# Mutations in a nanobody designed against L-fucose mutarotase

The target is a bacterial L-fucose mutarotase.

Target sequence: MRYALALDLVDDAQRIFDYEKAHEKIWPEVRDHLLSHGVTGMEIYRLGTRLFMVIEVDPAVYDAQAMAQASASNPVIVRWETLMWTYQVPTPWTPAGEKWVAMQRIFDLASQA

Starting nanobody, numbered sequentially along the chain: DVQLVESGGGLVQAGGSLRLSCAASGFTVGKYIMYWGRQAPGKGREWVSGIAAFEDFAAYASSVKGRFTISRDNAKNTLYLQMNNLKPEDTALYYCAKAPQGLLSVLAGLGRGYWGQGTQVTVSS

Predicted complex (target, then binder):
Amino acid sequence: MRYALALDLVDDAQRIFDYEKAHEKIWPEVRDHLLSHGVTGMEIYRLGTRLFMVIEVDPAVYDAQAMAQASASNPVIVRWETLMWTYQVPTPWTPAGEKWVAMQRIFDLASQA
Amino acid sequence: DVQLVESGGGLVQAGGSLRLSCAASGFTVGKYIMYWGRQAPGKGREWVSGIAAFEDFAAYASSVKGRFTISRDNAKNTLYLQMNNLKPEDTALYYCAKAPQGLLSVLAGLGRGYWGQGTQVTVSS
């Protein structure tokens, strides 16, 4: 199961550099949290200040509500998210108070007969 | 119930200072990412400054860096924004917010943040 999400970065060269540097080797607790909840793939792409994230999950393991609740109660994950907010900004289409926004899939070649 | 109540806004001349307060109830301010945003009439919301959970790491929009300082008092469960050297372009409704918690919480329908009604800041030239 795959999801696509969008987010922006603060338009500041040092902030962009630091964001990319932080993702060269993420904190082990963040990695372990993702893997233990069934995230089987995660890629983030950047073009200018726009980010595009693709996530793949194992539907037999992944439970979106369980993962979100576990994240919110884990201080190390909360600290990671606090750091990420210093680099990230909502897109023009992101609802107030939100960060990553899910993108709508408008085409799937596999659905073409 | 999560509640956020801002105060300390008002009319001030350019170059002046104000200190905004945000009294929080229903949660412990120090355990969550908190931020200040603002909205000028006819404009979208702008992120102004945020402060990390569990530590005093803070970040600022470039338009306010060096002039504004975010802080919190965990004993009073209150967030602050000290605004110095105010400019007419700082005129806006200022609100505090509790950021959404949890990695990928948007996929669970839990990506909602919470914010107060705001306090008006008006800077005259």

All structures and all changes in binding described here are computed predictions, and none has been checked by experiment.

## L103K

Binder L103, in CDR3, packs against target I77 and E81, and its backbone hydrogen-bonds to target S71. The lysine variant ranks worse than the starting design and is dropped. The model cannot place it reliably, possibly because a charged side chain is costly to bury beside I77.

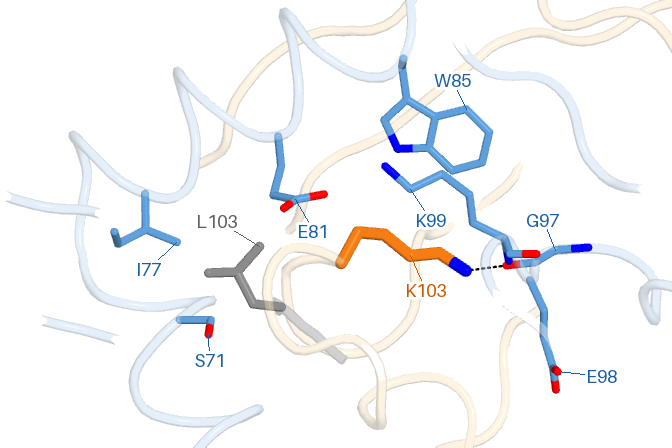
Binder L103K near target S71, I77 and E81, with the old side chain in gray, the new one in orange and target residues in blue. In every panel, a dashed line is a polar contact in that particular model; some don't hold up in repeat predictions, and the text doesn't count them.

## F57P and L103I

Binder F57, in CDR2, rests on target T86, while binder L103 lies against target I77 and E81. By the model, the double variant is less likely to bind than the start. Its position on the target is uncertain. Proline removes an aromatic ring and isoleucine branches closer to the backbone than leucine, so either could disturb the fit.

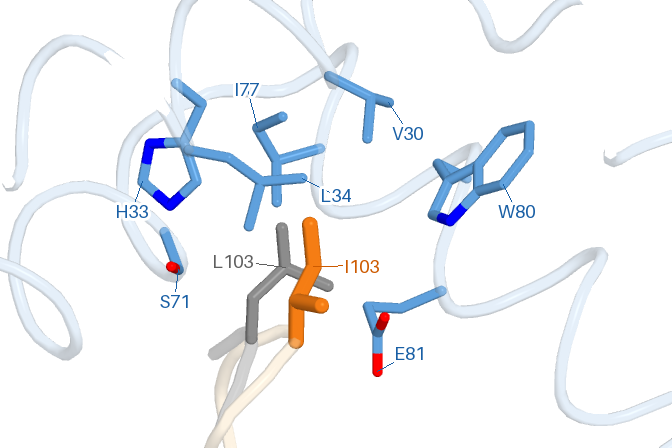
Binder L103I among target L34, S71, I77 and E81.

## A108G

The methyl group of binder A108, in CDR3, is all the side chain this residue has where it meets target A64 and Q65. With glycine, the design ranks worse than the start. No dependable binding mode emerges, which may reflect lost packing or a more flexible loop.

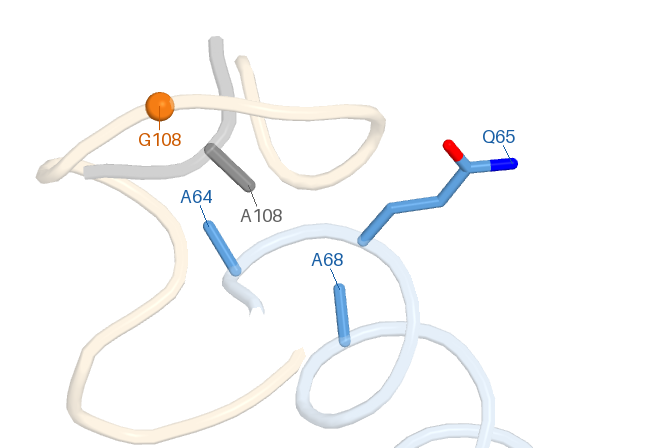
Binder A108G beside target A64, Q65 and A68.

## I33L and S105D

Binder I33, in CDR1, contacts target E81, T82 and W85, whereas S105 in CDR3 only grazes target A68. This pair ranks worse, leaving the start as the best design so far. The complex is too uncertain to show whether the reshaped side chain or the added charge is responsible.

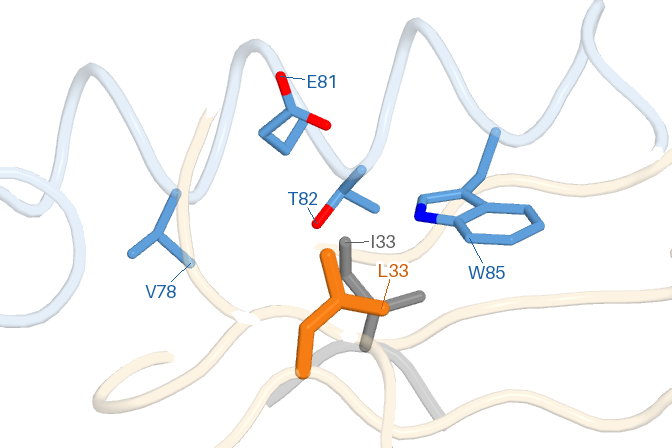
Binder I33L with target V78, E81, T82 and W85.

## I51Y and A52L

Both CDR2 residues lie by target T82, with A52 packed against it and I51 at the edge of contact. Enlarging them together makes binding less likely than for the start, according to the model. The variant has no convincing placement, and crowding near T82 is one possible cause.

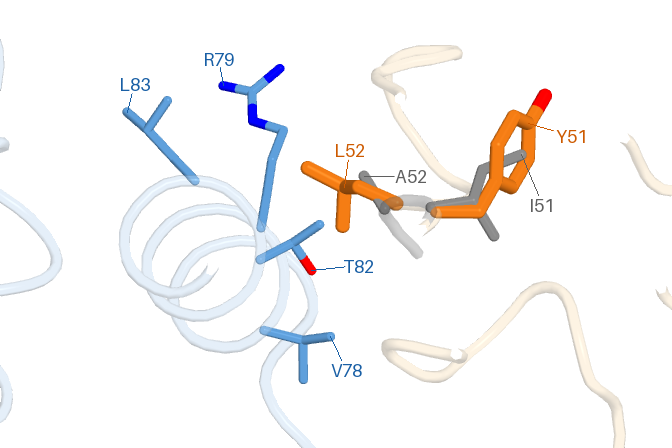
Binder I51Y and A52L, laid onto the earlier design's pose, near target V78, R79, T82 and L83.

## S105Y

Binder S105, which has only marginal contact with target A68, now changes alone. The tyrosine variant ranks better than the start and becomes the best design so far.

Y105 hydrogen-bonds to the backbone of target K99. Elsewhere, framework W47 gains packing on target T86, while binder I33 and P100 lose their contacts with target T82 and G97, respectively. The longer side chain probably helps by reaching target surface that serine cannot.

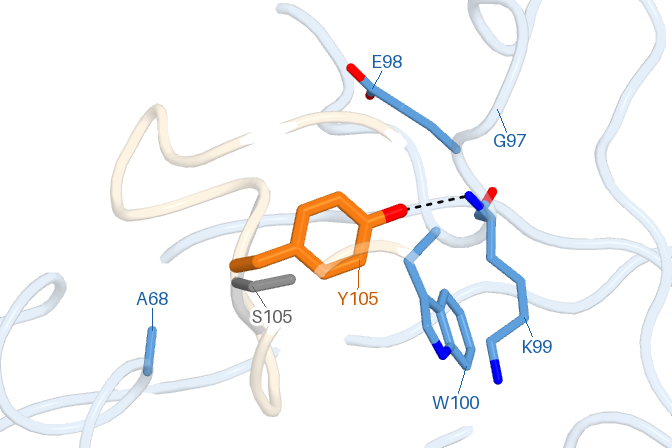
Binder S105Y with target A68 and the stretch from G97 to W100.

## A99V

Binder A99, near the start of CDR3, sits against target W85. Valine here ranks worse than the S105Y design and is not kept. V99 still packs against W85, so the contacts do not explain the decline.

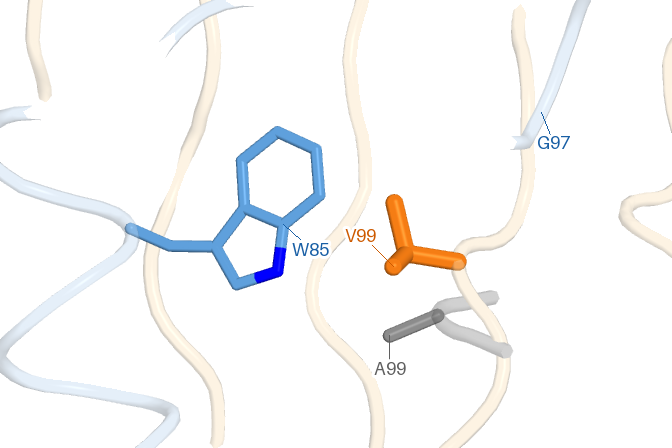
Binder A99V next to target W85 and G97.

## G102H

In CDR3, binder G102 lightly brushes target A68, S71, A72 and E81. The model finds the histidine variant far less likely to bind than the best design so far. It yields no trustworthy complex. There may be no room for a ring here, or the loop may need a backbone conformation that favors glycine.

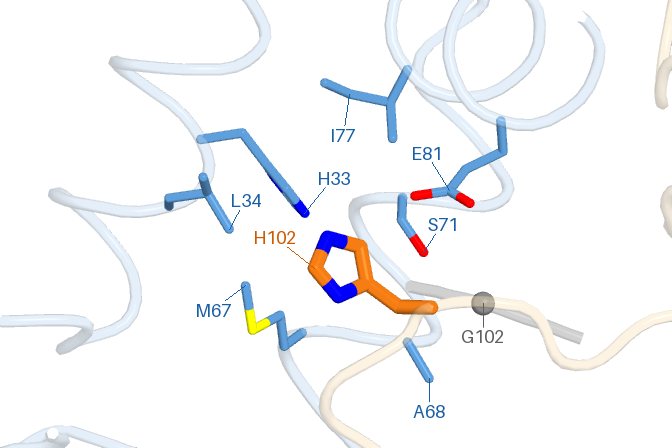
Binder G102H surrounded by target M67, A68, S71, I77 and E81.

## A53F and L103K

In the S105Y design, A53 in CDR2 just reaches target V78. Binder L103 packs against target L34, I77 and E81 and keeps its backbone hydrogen bond to S71. The variant ranks far worse than that design and cannot be placed with confidence. Lysine again seems poorly suited to this largely nonpolar site, though the bulk of F53 may also contribute.

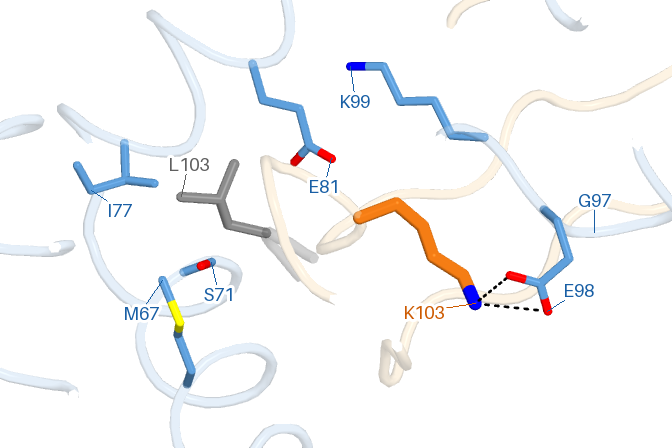
Binder L103K near target M67, S71, I77 and E81.

## A99I and L104N

These CDR3 mutations replace A99, which contacts target W85, and L104, which contacts target I55 and M67. Predicted binding is far less likely than for the best design so far. No reliable arrangement is found. Asparagine is a polar substitute at a hydrophobic site, and isoleucine shares the branching of the valine tried at 99, so both are plausible causes.

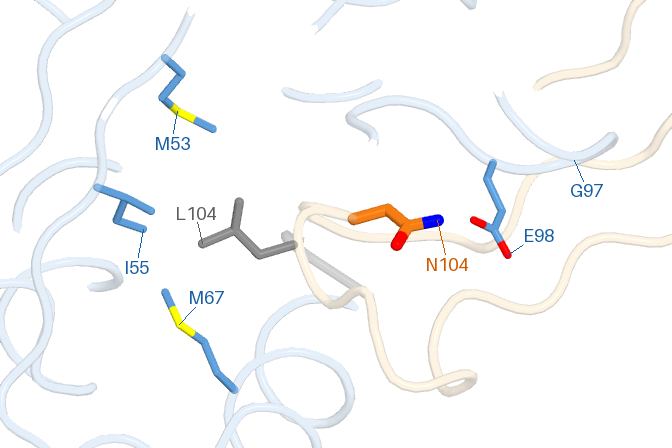
Binder L104N with target M53, I55 and M67.

## F57W and L104F

At this stage binder F57 lies on target R79 and T82, and binder L104 on target I55 and M67. The variant ranks far better than the S105Y design, and both mutations are carried forward.

W57 keeps the phenylalanine's contacts and adds target W27, while F104 settles among target L34, M42, M53 and W100. Binder Y35 gains hydrogen bonds to the backbone of target E81 and T82, and binder I33 regains T82. Binder W47, E55 and A99 lose packing on target T86, R79 and W85, respectively. The larger aromatic side chains probably fill hydrophobic space more completely, but neither mutation can be credited alone.

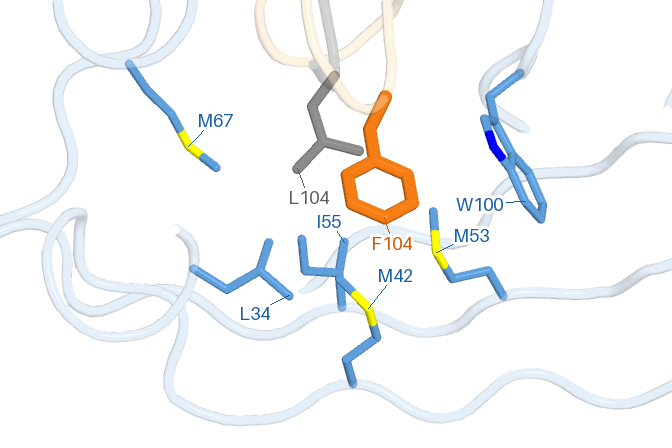
Binder L104F among target L34, M42, M53, I55, M67 and W100.

## W57D and F104V

Binder W57 covers target W27, R79 and T82, and binder F104 occupies the site around target M42, M53 and W100. With aspartate and valine in their places, the design ranks far worse than the best so far. Its bound geometry is unresolved. Loss of aromatic packing is the likely reason, and any attraction between D57 and target R79 appears insufficient to compensate.

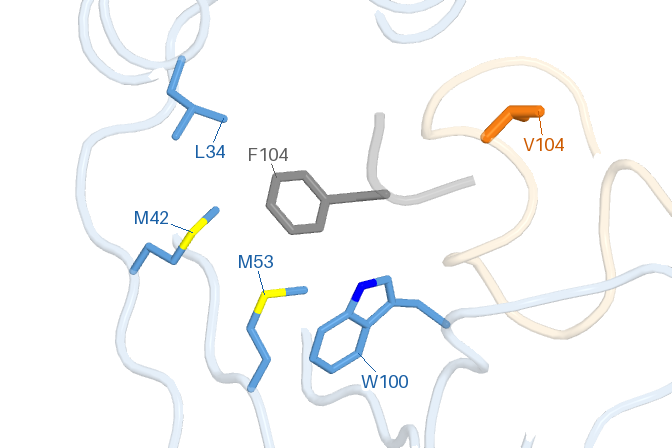
Binder F104V, laid onto the earlier design's pose, with target L34, M42, M53 and W100.

## Y35Q and I51R

Binder Y35, in CDR1, hydrogen-bonds to the backbone of target E81 and T82 and packs against T82 and W85. Binder I51 hardly meets T82. By the model, this variant is far less likely to bind than the best design so far, and it has no well-defined pose. Glutamine may fail to reproduce the reach and packing of tyrosine, or arginine may disturb CDR2.

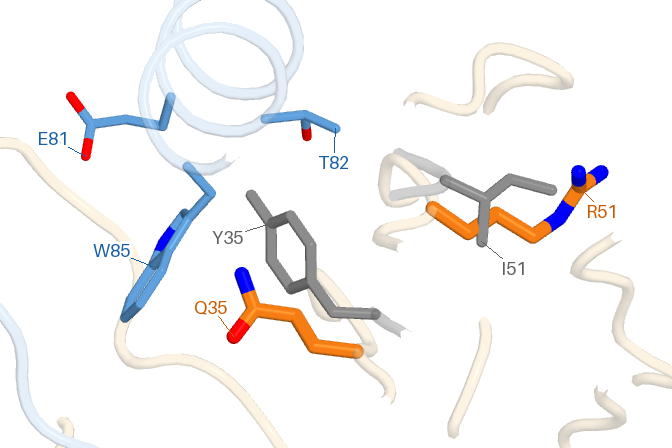
Binder Y35Q and I51R with target E81, T82 and W85.

## I33Y and V106L

Binder I33 touches target V78, E81 and T82, while V106 in CDR3 touches target L5, W100, V101 and A102. Together the mutations rank far worse than the best design so far.

The binder shifts, putting Y33 on target W85 and L106 on target Y3, L5, I55 and Y62. Binder Y35 gives up its backbone partners E81 and T82 and its packing on W85 for target G97, and framework W47 meets target V89. Added bulk at either position may force this less favorable arrangement.

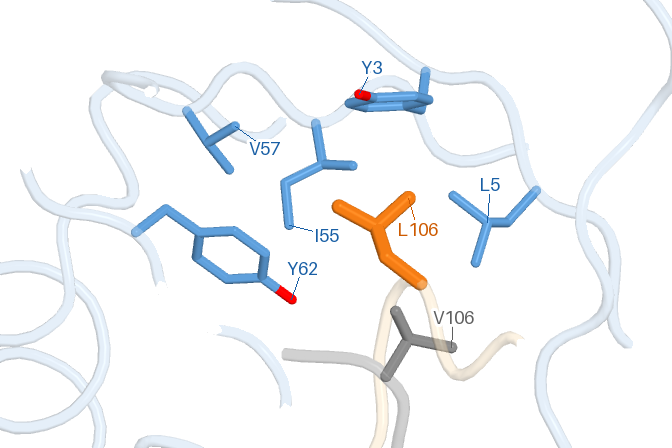
Binder V106L, with the old binder laid onto the new pose, near target Y3, L5, I55 and Y62.

## V106T

Threonine resembles valine in shape but brings a hydroxyl to where binder V106 meets target L5, W100, V101 and A102. The variant ranks worse than the best design so far.

T106 hydrogen-bonds to the backbone of target W100, but the valine's packing is gone. Binder Y35 and R112 also lose hydrogen bonds to the backbone of target T82 and A96, respectively. With no replacement packing, the new bond seems too little to offset these losses.

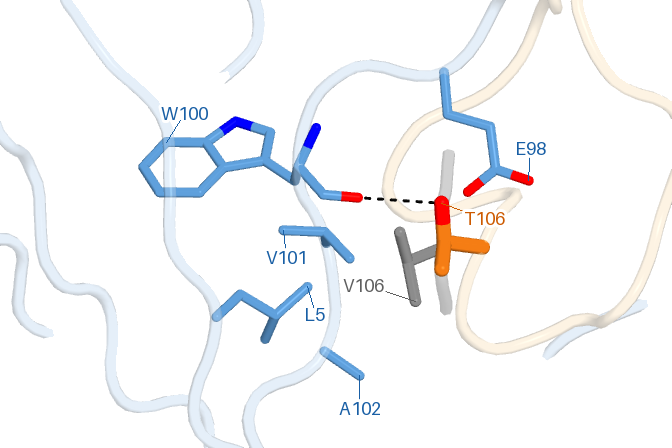
Binder V106T beside target L5, W100, V101 and A102.

## G113T

Binder G113, late in CDR3, forms a backbone-to-backbone hydrogen bond with target G97. Against the best design so far, the threonine variant is far less likely to bind in the model.

T113 retains that bond and adds both packing and a side-chain hydrogen bond to G97. Binder A99, Q101 and L103 gain contacts, while I33, V106 and L110 lose some. These exchanges do not explain so large a drop, although backbone strain from replacing glycine is possible.

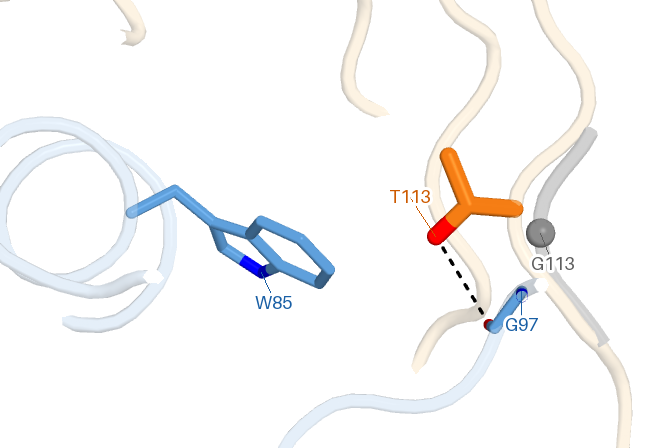
Binder G113T with target W85 and G97.

## A53N and W57Q

In CDR2, A53 skims target V78, and W57 lies against target W27, R79 and T82. The two amide side chains give a design that ranks far worse than the best so far. The model does not settle on a complex. Removing the tryptophan ring is a plausible cause, but its effect is not separated from that of A53N.

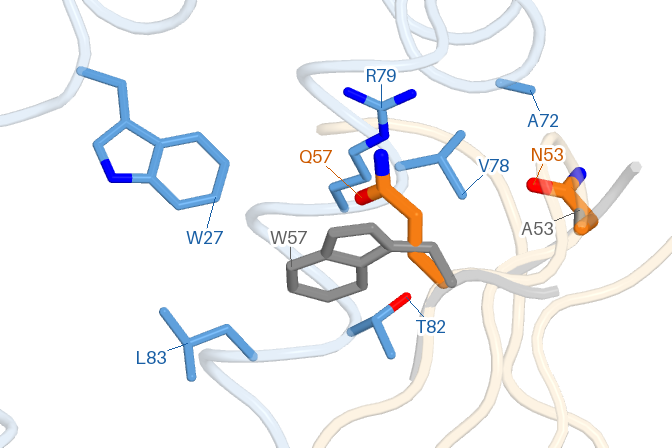
Binder A53N and W57Q, laid onto the earlier design's pose, near target W27, V78, R79 and T82.

## V106Y and L110D

Within CDR3, V106 packs against target L5, W100, V101 and A102, and L110 against target A68 and Q69. This variant ranks better than the best design so far, and both mutations are kept.

Y106 lies along target E98 and K99 and hydrogen-bonds to the W100 backbone, while D110 has no persistent target contact. Binder Y35 and S63 gain hydrogen bonds to target W85 and R15, respectively, and binder Q101 packs against target A72. The bonds from binder Y35, R112 and G113 to the backbone of target T82, A96 and G97 are lost.

Unlike threonine, tyrosine combines the W100 bond with new packing, which may explain the difference. L110D could also contribute.

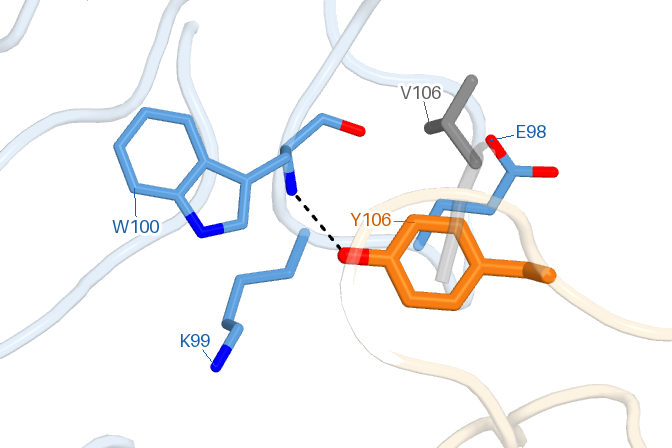
Binder V106Y, with the old binder laid onto the new pose, beside target E98, K99 and W100.

## The final design

The best design overall carries F57W, L104F, S105Y, V106Y and L110D. It ranks far better than the start, and its interface is predicted with confidence.

Final sequence: DVQLVESGGGLVQAGGSLRLSCAASGFTVGKYIMYWGRQAPGKGREWVSGIAAFEDWAAYASSVKGRFTISRDNAKNTLYLQMNNLKPEDTALYYCAKAPQGLFYYLAGDGRGYWGQGTQVTVSS

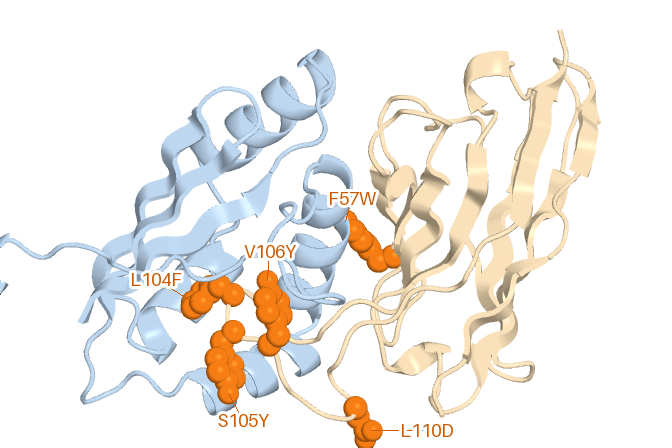
The whole final complex, with the target in pale blue, the binder in pale orange and side chains that differ from the start as orange spheres.

## What the predictions favor against this target

The predictions favor a hydrophobic, aromatic stretch in CDR3. In the final design, binder L103 packs against target S71, I77 and E81, and binder F104 against target M53, I55, Y62, M67 and W100. Tyrosine, which can both pack and hydrogen-bond, suits binder positions 105 and 106. S105Y is the only gain isolated to a single mutation, although Y105 ends up on target A64 and Q65 without its earlier bond to K99. Binder Y106 engages target E98 through W100.

CDR1 and CDR2 cover the target helix around T82. Here the favored design has I33 on target V78 and T82, Y35 hydrogen-bonded to target W85 and the E81 backbone, and a large aromatic at 57 reaching target W27. Salt bridges from binder E55 to target R79 and from framework E46 to target R15 add a polar component.

The predictions disfavor lysine at binder position 103, replacing the glycines with H102 or T113, branching at 99, threonine at 106 and glycine at 108. Variants with smaller or polar residues at 57 and 104, or bulkier ones at 51 to 53, also rank worse, though that evidence comes only from paired mutations. An added hydrogen bond does not by itself ensure a better rank, and every variant that improves predicted binding introduces or enlarges an aromatic side chain.